User: What surface does this minibinder cover on its target, a PRC-barrel domain-containing protein from Gammaproteobacteria?

Target: MYTLTHDGDKVGTTKLERGDPTIHAVSGLFDNVGGAKALAGWIKSIGGEEDNGVVFIVLNDAFTLVDHAGNTIKFAEGNLIAVPGEDEAFLDITGLSAEDYHTYFAKHVSAMSDDS

Starting binder: SMSEEEKQKEAVKKFIKLYREFLRKPPKDFDIEELEKNKEEVEELLELVPKSSPNYILIKRFLHMLNYMIEELKKQ

Predicted complex (target, then binder):
């Protein structure tokens, strides 16, 4: 379970269920208080944009991704996405260091290989 | 026939549906034929969405994940 914060305030949580180790990317369903409509409104209020019913913001340095123990996970790019018409939200992160990808997300590879 | 804007809107709707299904479905429940069909559908969506759209980047990242998963399943 990972937490996204903005200026120190909790925005929501995700499991980051899918990974792509070739580009050190992870994505997941995003869960927040008030659901996708509230998230979309908040994203727009802080400079996010809307395109075809999808509301996004590119994560800047005010956003922090935190593990369950409170450790910061660094990344190069990210998007927080809300789709209020479908009541869905997503988090997309890319450019983790190889070390952090291996530390946090190596299980994505193991789970697919069935060697556990 | 549909305008370019209507085609883009429908492509984005299809992207969201496929992406949600992908994120919710356990990897063991996918099979290669299903994933290759999804890959083909996503490749078509990239032709309908402008590169300047924020959705283009998201769809491209989804395609990268599909390709990775297909290649990993082929190793099993």
């Amino acid at each position: 379970m990972y937490t996204l914060t903005h200026d120190g305030d909790k925005v929501g949580t995700t499991k980051l269920e899918r990974g792509d180790p070739t580009i050190h990317a992870v994505s997941g369903l995003f869960d927040n208080v008030g659901g996708a409509k509230a998230l979309a409104g908040w994203i727009k209020s802080i400079g996010g944009e809307e395109d075809n019913g999808v509301v996004f913001i590119v994560l800047n340095d005010a956003f922090t991704l935190v593990d369950h123990a409170g450790n910061t996970i660094k990344f190069a790019e990210g998007n927080l996405i809300a789709v209020p018409g479908e009541d869905e939200a997503f988090l997309d992160i890319t450019g983790l260091s190889a070390e952090d990808y291996h530390t946090y997300f190596a299980k994505h590879v193991s789970a697919m290989s069935d060697d556990s | 026939s549909m305008s370019e804007e209507e085609k883009q809107k429908e492509a984005v709707k299809k992207f969201i549906k496929l992406y949600r299904e992908f994120l919710r479905k356990p990897p063991k429940d996918f099979d290669i034929e299903e994933l290759e069909k999804n890959k083909e559908e996503v490749e078509e969506l990239l032709e309908l969405v402008p590169k300047s759209s924020p959705n283009y980047i998201l769809i491209k990242r989804f395609l990268h994940m599909l390709n990775y998963m297909i290649e990993e399943l082929k190793k099993q």

Advisor: It covers a face built mostly of strands. Binder helix 1 lies across the target's hydrophobic L29, V83 and F90 and charged R18 and E88, while helix 3 meets the target's acidic D20, D51 and D92. All structures and binding outcomes here are computed predictions, not measurements.

User: What happens to binding with the binder mutations Y19L, P27E, R61T and Y68F?

Advisor: It is predicted to weaken. L19 loses the hydrogen bond to target S27, T61 gives up salt bridges to target E77 and D92, and E27 only grazes target R18. F68 keeps the tyrosine's packing, so the lost polar contacts may matter more.

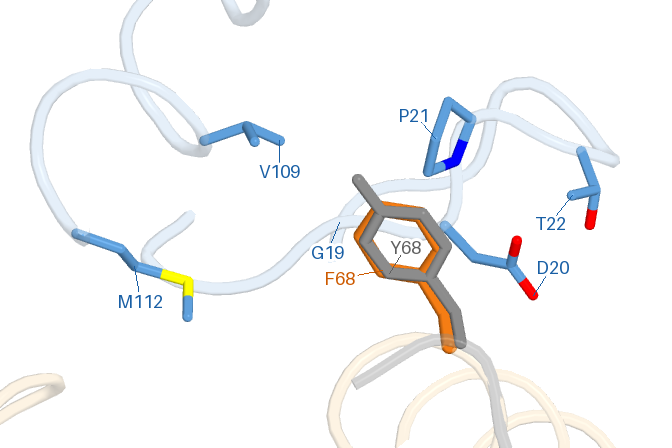
Y68F near target D20 and P21, with the old side chain gray, the new one orange and target residues blue. Throughout, dashed lines are the polar contacts of just the one model drawn; a bond that most other predictions lack is treated as absent in the text.

User: What's the verdict on R24I, E36I, N55H and M65L?

Advisor: Unfavorable: much weaker predicted binding. I24 cannot form the salt bridge to target E88, H55 bonds to target D51's backbone but no longer its side chain, and L65 leaves target R18 and S27. Position 36 has no lasting target contact.

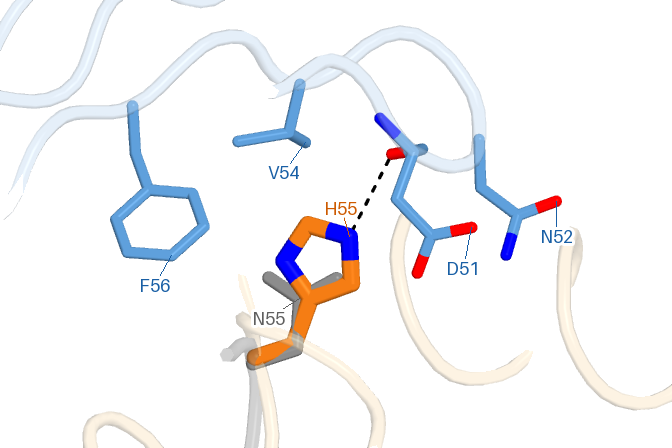
N55H beside target D51, V54 and F56.

User: Would Y19M with Y68R be a step backward?

Advisor: Yes, a large one in the prediction. M19 still touches target F90 but lacks the hydroxyl that bonds to target S27, and R68 loses target P21. Either aromatic ring could be important.

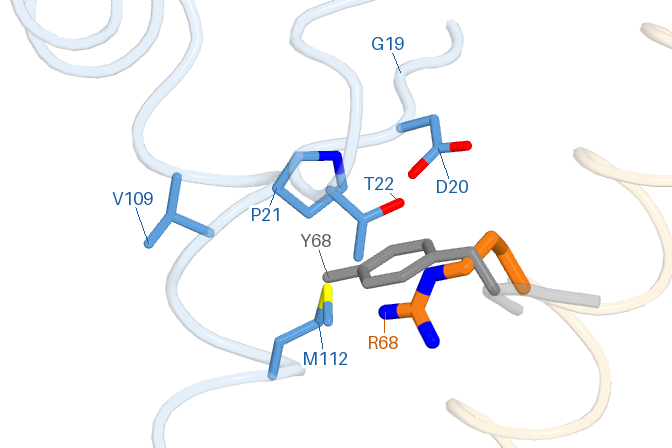
Y68R beside target D20 and P21.

User: Is binding lower or higher after P27K and P54I?

Advisor: Neither; it is modelled as essentially the same. K27 trades target R18 for target H108 and M112, while I54 stays against target D51 and F56. Gains and losses may cancel, and the starting design remains the incumbent, the best so far.

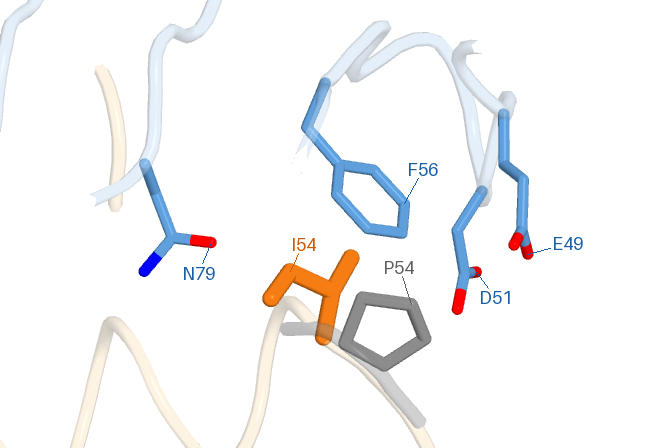
P54I near target D51 and F56.

User: What happens if we go with K9R, K28Y, R61M and Y68I?

Advisor: Predicted binding gets weaker. Positions 9 and 28 hardly engage the target. M61 touches target D92 but loses both salt bridges, and I68 loses target P21, again suggesting a need for charge at 61 or a ring at 68.

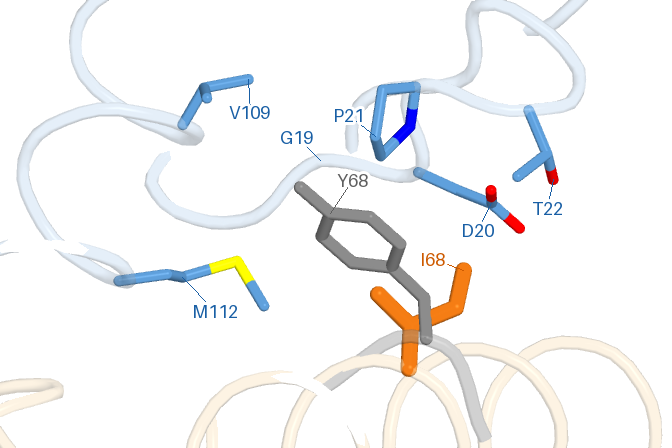
Y68I beside target D20 and P21.

User: What's the verdict on R20H with M65Y?

Advisor: Indifferent: no real computed change. H20 replaces the salt bridge to target E88 with a hydrogen bond. Y65 adds hydrogen bonds to target D92 and the V26 backbone, yet the extra contacts bring no net gain.

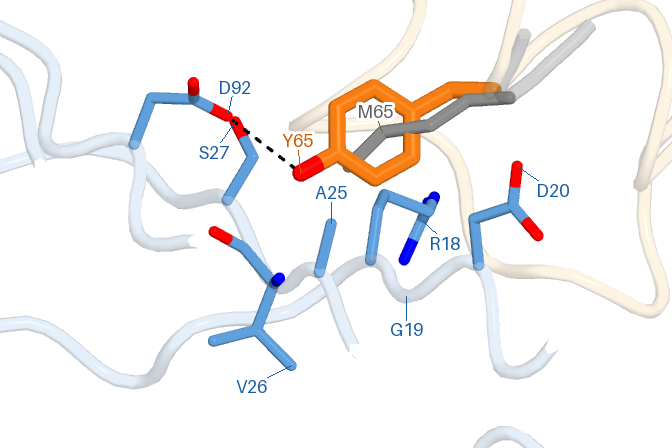
M65Y among target V26, S27 and D92.

User: Would S53H with M65Y set the binder back?

Advisor: Yes, predicted binding worsens sharply. H53 keeps a hydrogen bond to target D51, but Y65 lacks its bonds from the previous mutant, and helix 1 loses packing against target N52, V54 and S27. Since that mutant tolerates M65Y, suspicion falls on H53 or the pairing.

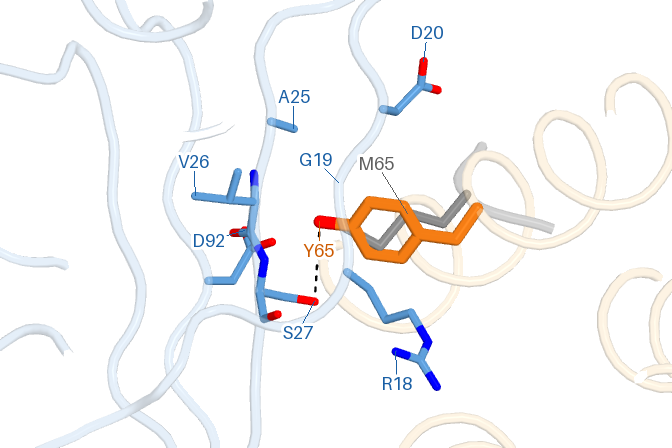
M65Y near target R18, D20 and S27.

User: Is binding lower or higher after F22W, N55Y, R61H and H64L?

Advisor: Much lower, by prediction. W22 and L64 preserve their contacts. Y55 loses the bond to target D51's side chain, as does binder S53, and H61 offers target D92 only a hydrogen bond. Poorer pairing with these acids is a plausible cause.

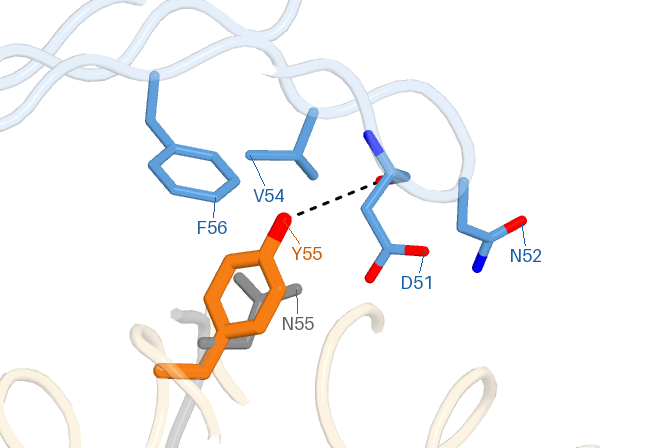
N55Y beside target D51, V54 and F56.

User: What happens to binding with P26E and P54F?

Advisor: It is predicted to improve, making this mutant the incumbent. F54, at the start of helix 3, spreads over target V54, F56, N79 and I81, and the backbones of binder residues 54 and 55 now bond to target D51. Loop position 26 stays marginal, so P54F is the likelier contributor, though it is not tested alone.

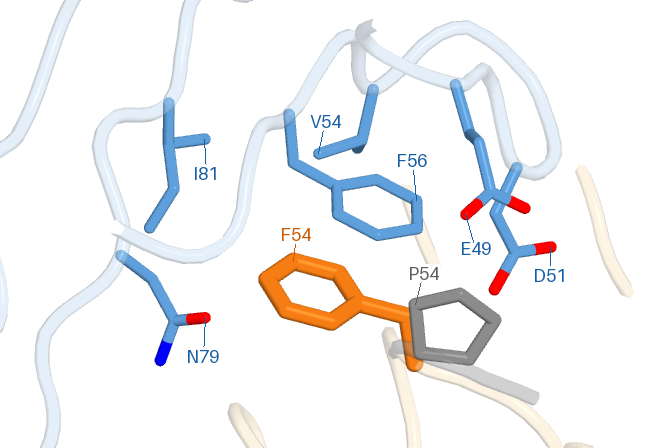
P54F among target V54, F56, N79 and I81.

User: What's the verdict on I16E, K17Y, L23E and F30L?

Advisor: Strongly unfavorable in the prediction, with no reliable placement of the binder. In the incumbent, I16 covers target V83 and F90, L23 covers target L29 and F90, F30 touches target R18, and K17 has no steady partner. Burying carboxylates against hydrophobic surface is probably costly.

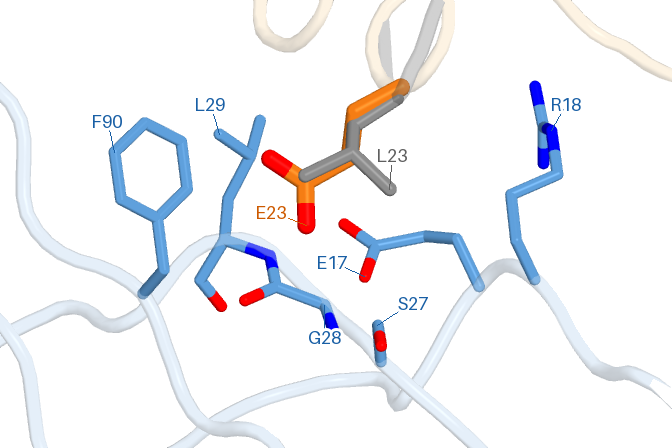
L23E, laid onto the incumbent's pose, near target L29 and F90.

User: Would R24K with S53K be a step backward?

Advisor: No, the prediction is more like standing still. K24 keeps target L29 but loses the salt bridge to target E88, while K53 leans on target D51. That bridge appears dispensable here.

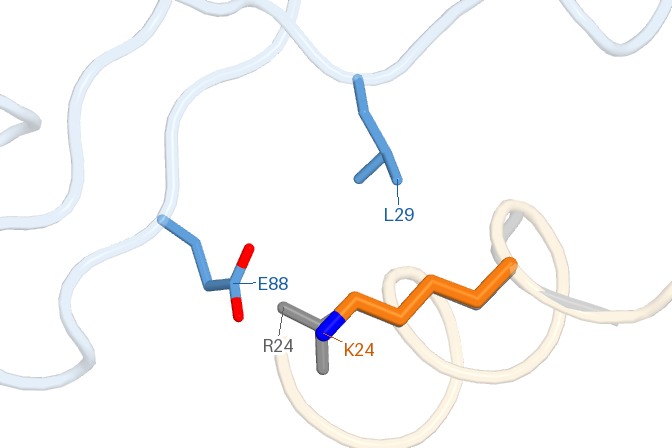
R24K beside target L29 and E88.

User: Is binding lower or higher after R20K and P27E?

Advisor: Essentially the same, as modelled. K20 preserves the positive charge and the salt bridge to target E88. E27 gives up proline's packing against target R18, A111 and M112 without evident net cost.

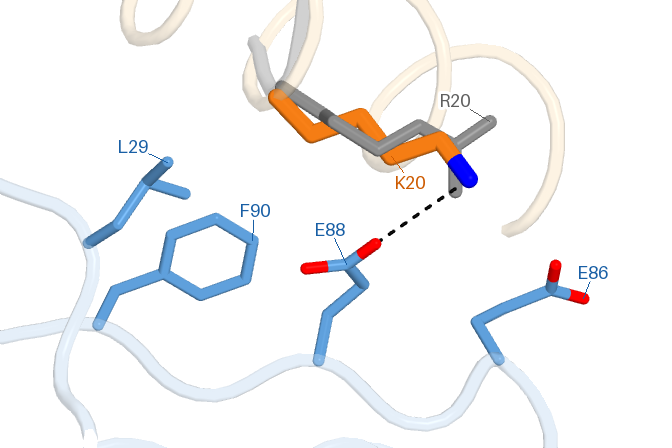
R20K beside target E88 and F90.

User: What happens with I16R, R24M, P27K and N55A?

Advisor: Predicted binding gets far weaker, and the complex is too uncertain to read new contacts from. R16 brings charge to a position facing target V83 and F90, while alanine cannot reproduce N55's side-chain bonding to target D51. Either could hurt.

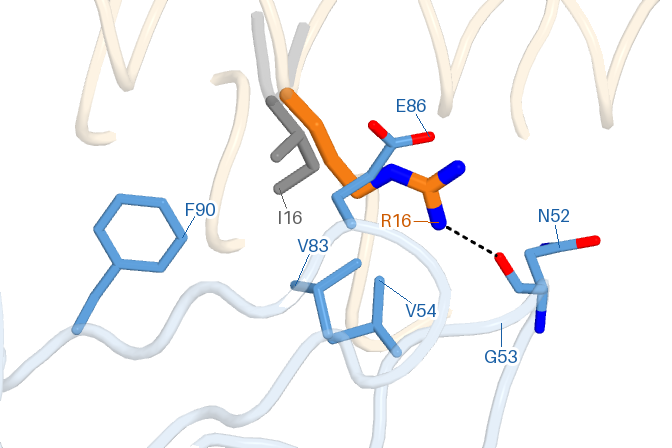
I16R near target V83, E86 and F90.

User: What's the verdict on Q8E, K37E, H64G and M65E?

Advisor: No real change is predicted. E8 keeps the hydrogen bond to target N52 despite the like charge of target D51 nearby, and E37 stays off the interface. G64 sheds contacts with target D20 and I23, perhaps offset by E65 bonding to target S27.

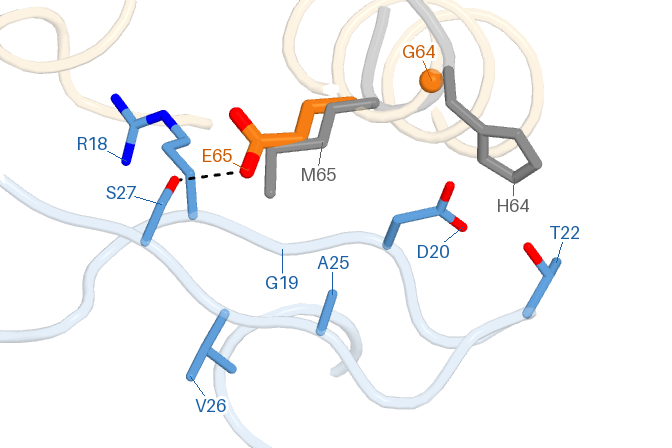
M65E and H64G near target G19, D20 and S27.

User: Would F22A, L23V, S53N and R61K be a step backward?

Advisor: Yes, modelled binding worsens greatly. A22 keeps its backbone bond to target R18 but loses the ring's packing, and the shorter V23 no longer reaches target F90. N53 bonds to target D51 and K61 still pairs with target D92, so lost hydrophobic bulk seems the likelier cause.

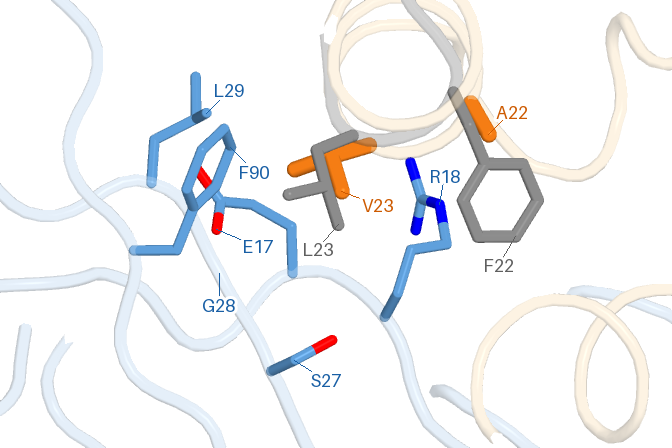
L23V and F22A near target R18, L29 and F90.

User: Is binding lower or higher after I16F, E26D, N55K and E72V?

Advisor: Far lower, as computed. F16 still finds hydrophobic partners, V72 stays on target M112, and D26 has no steady contact. K55 swaps asparagine's hydrogen bonds to target D51 for a salt bridge, suggesting that charge cannot replace their geometry, though F16's bulk may also contribute.

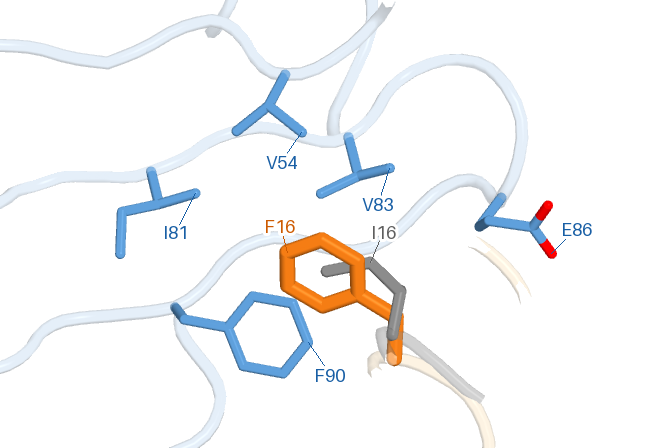
I16F among target V54, I81, V83 and F90.

User: What happens if we go with F54K and M65N?

Advisor: Nothing really; predicted binding is roughly unchanged. K54 keeps target F56 and hydrogen-bonds to target N79, while N65 bonds to the backbone of target G19. These polar contacts may compensate for the ring's lost packing.

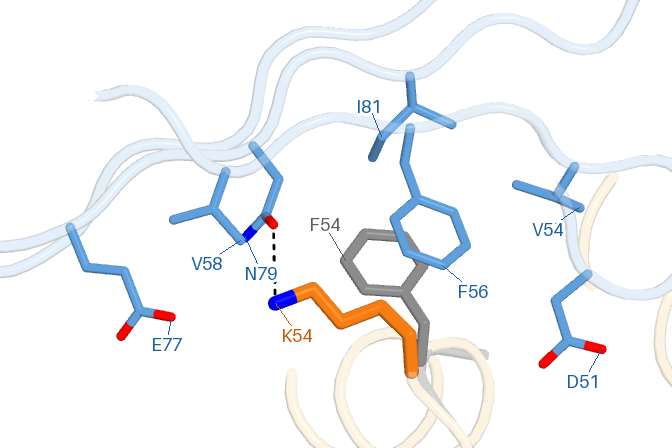
F54K beside target F56 and N79.

User: What's the verdict on R20K, P27E, H64G and Y68F?

Advisor: Favorable: stronger predicted binding, and a new incumbent. K20 holds target E88, while E27 and G64 shed contacts. F68 keeps target P21 and reaches target H108 and V109. R20K with P27E is neutral by itself, which points toward H64G, Y68F or the combination. Removing the histidine may let the ring settle differently.

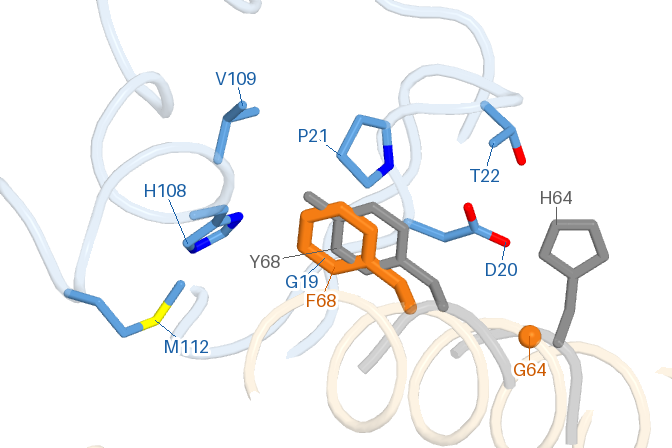
Y68F and H64G near target D20, P21, H108 and V109.

User: Which design comes out best overall?

Advisor: That mutant, which is predicted to bind better than the start and carries R20K, P26E, P27E, P54F, H64G and Y68F.

Final binder: SMSEEEKQKEAVKKFIKLYKEFLRKEEKDFDIEELEKNKEEVEELLELVPKSSFNYILIKRFLGMLNFMIEELKKQ

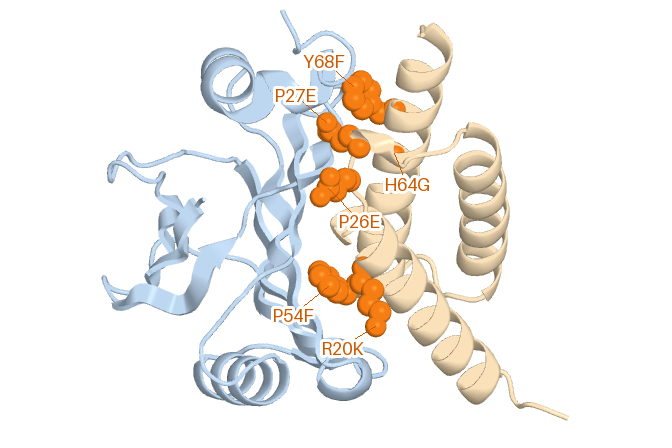
The final complex, with the target pale blue, the binder pale orange and side chains that differ from the start as orange spheres.

User: What does this target want from a binder?

Advisor: On helix 1, the predictions favor hydrophobic I16 and L23 around target F90, Y19 bonding to target S27, F22 against target R18, and a residue at 20 that can pair with target E88. On helix 3, they favor N55 bonding to target D51, R61 beside target D92, and an aromatic ring at 68 on target P21. Phenylalanine suits 54, although lysine is tolerated alongside M65N. Binder positions 27 and 65 are more forgiving.

Because the mutations come in groups, individual blame is uncertain, but the predictions argue against putting charge at 16 or 23, shrinking 22 and 23, or replacing Y19, N55 or R61.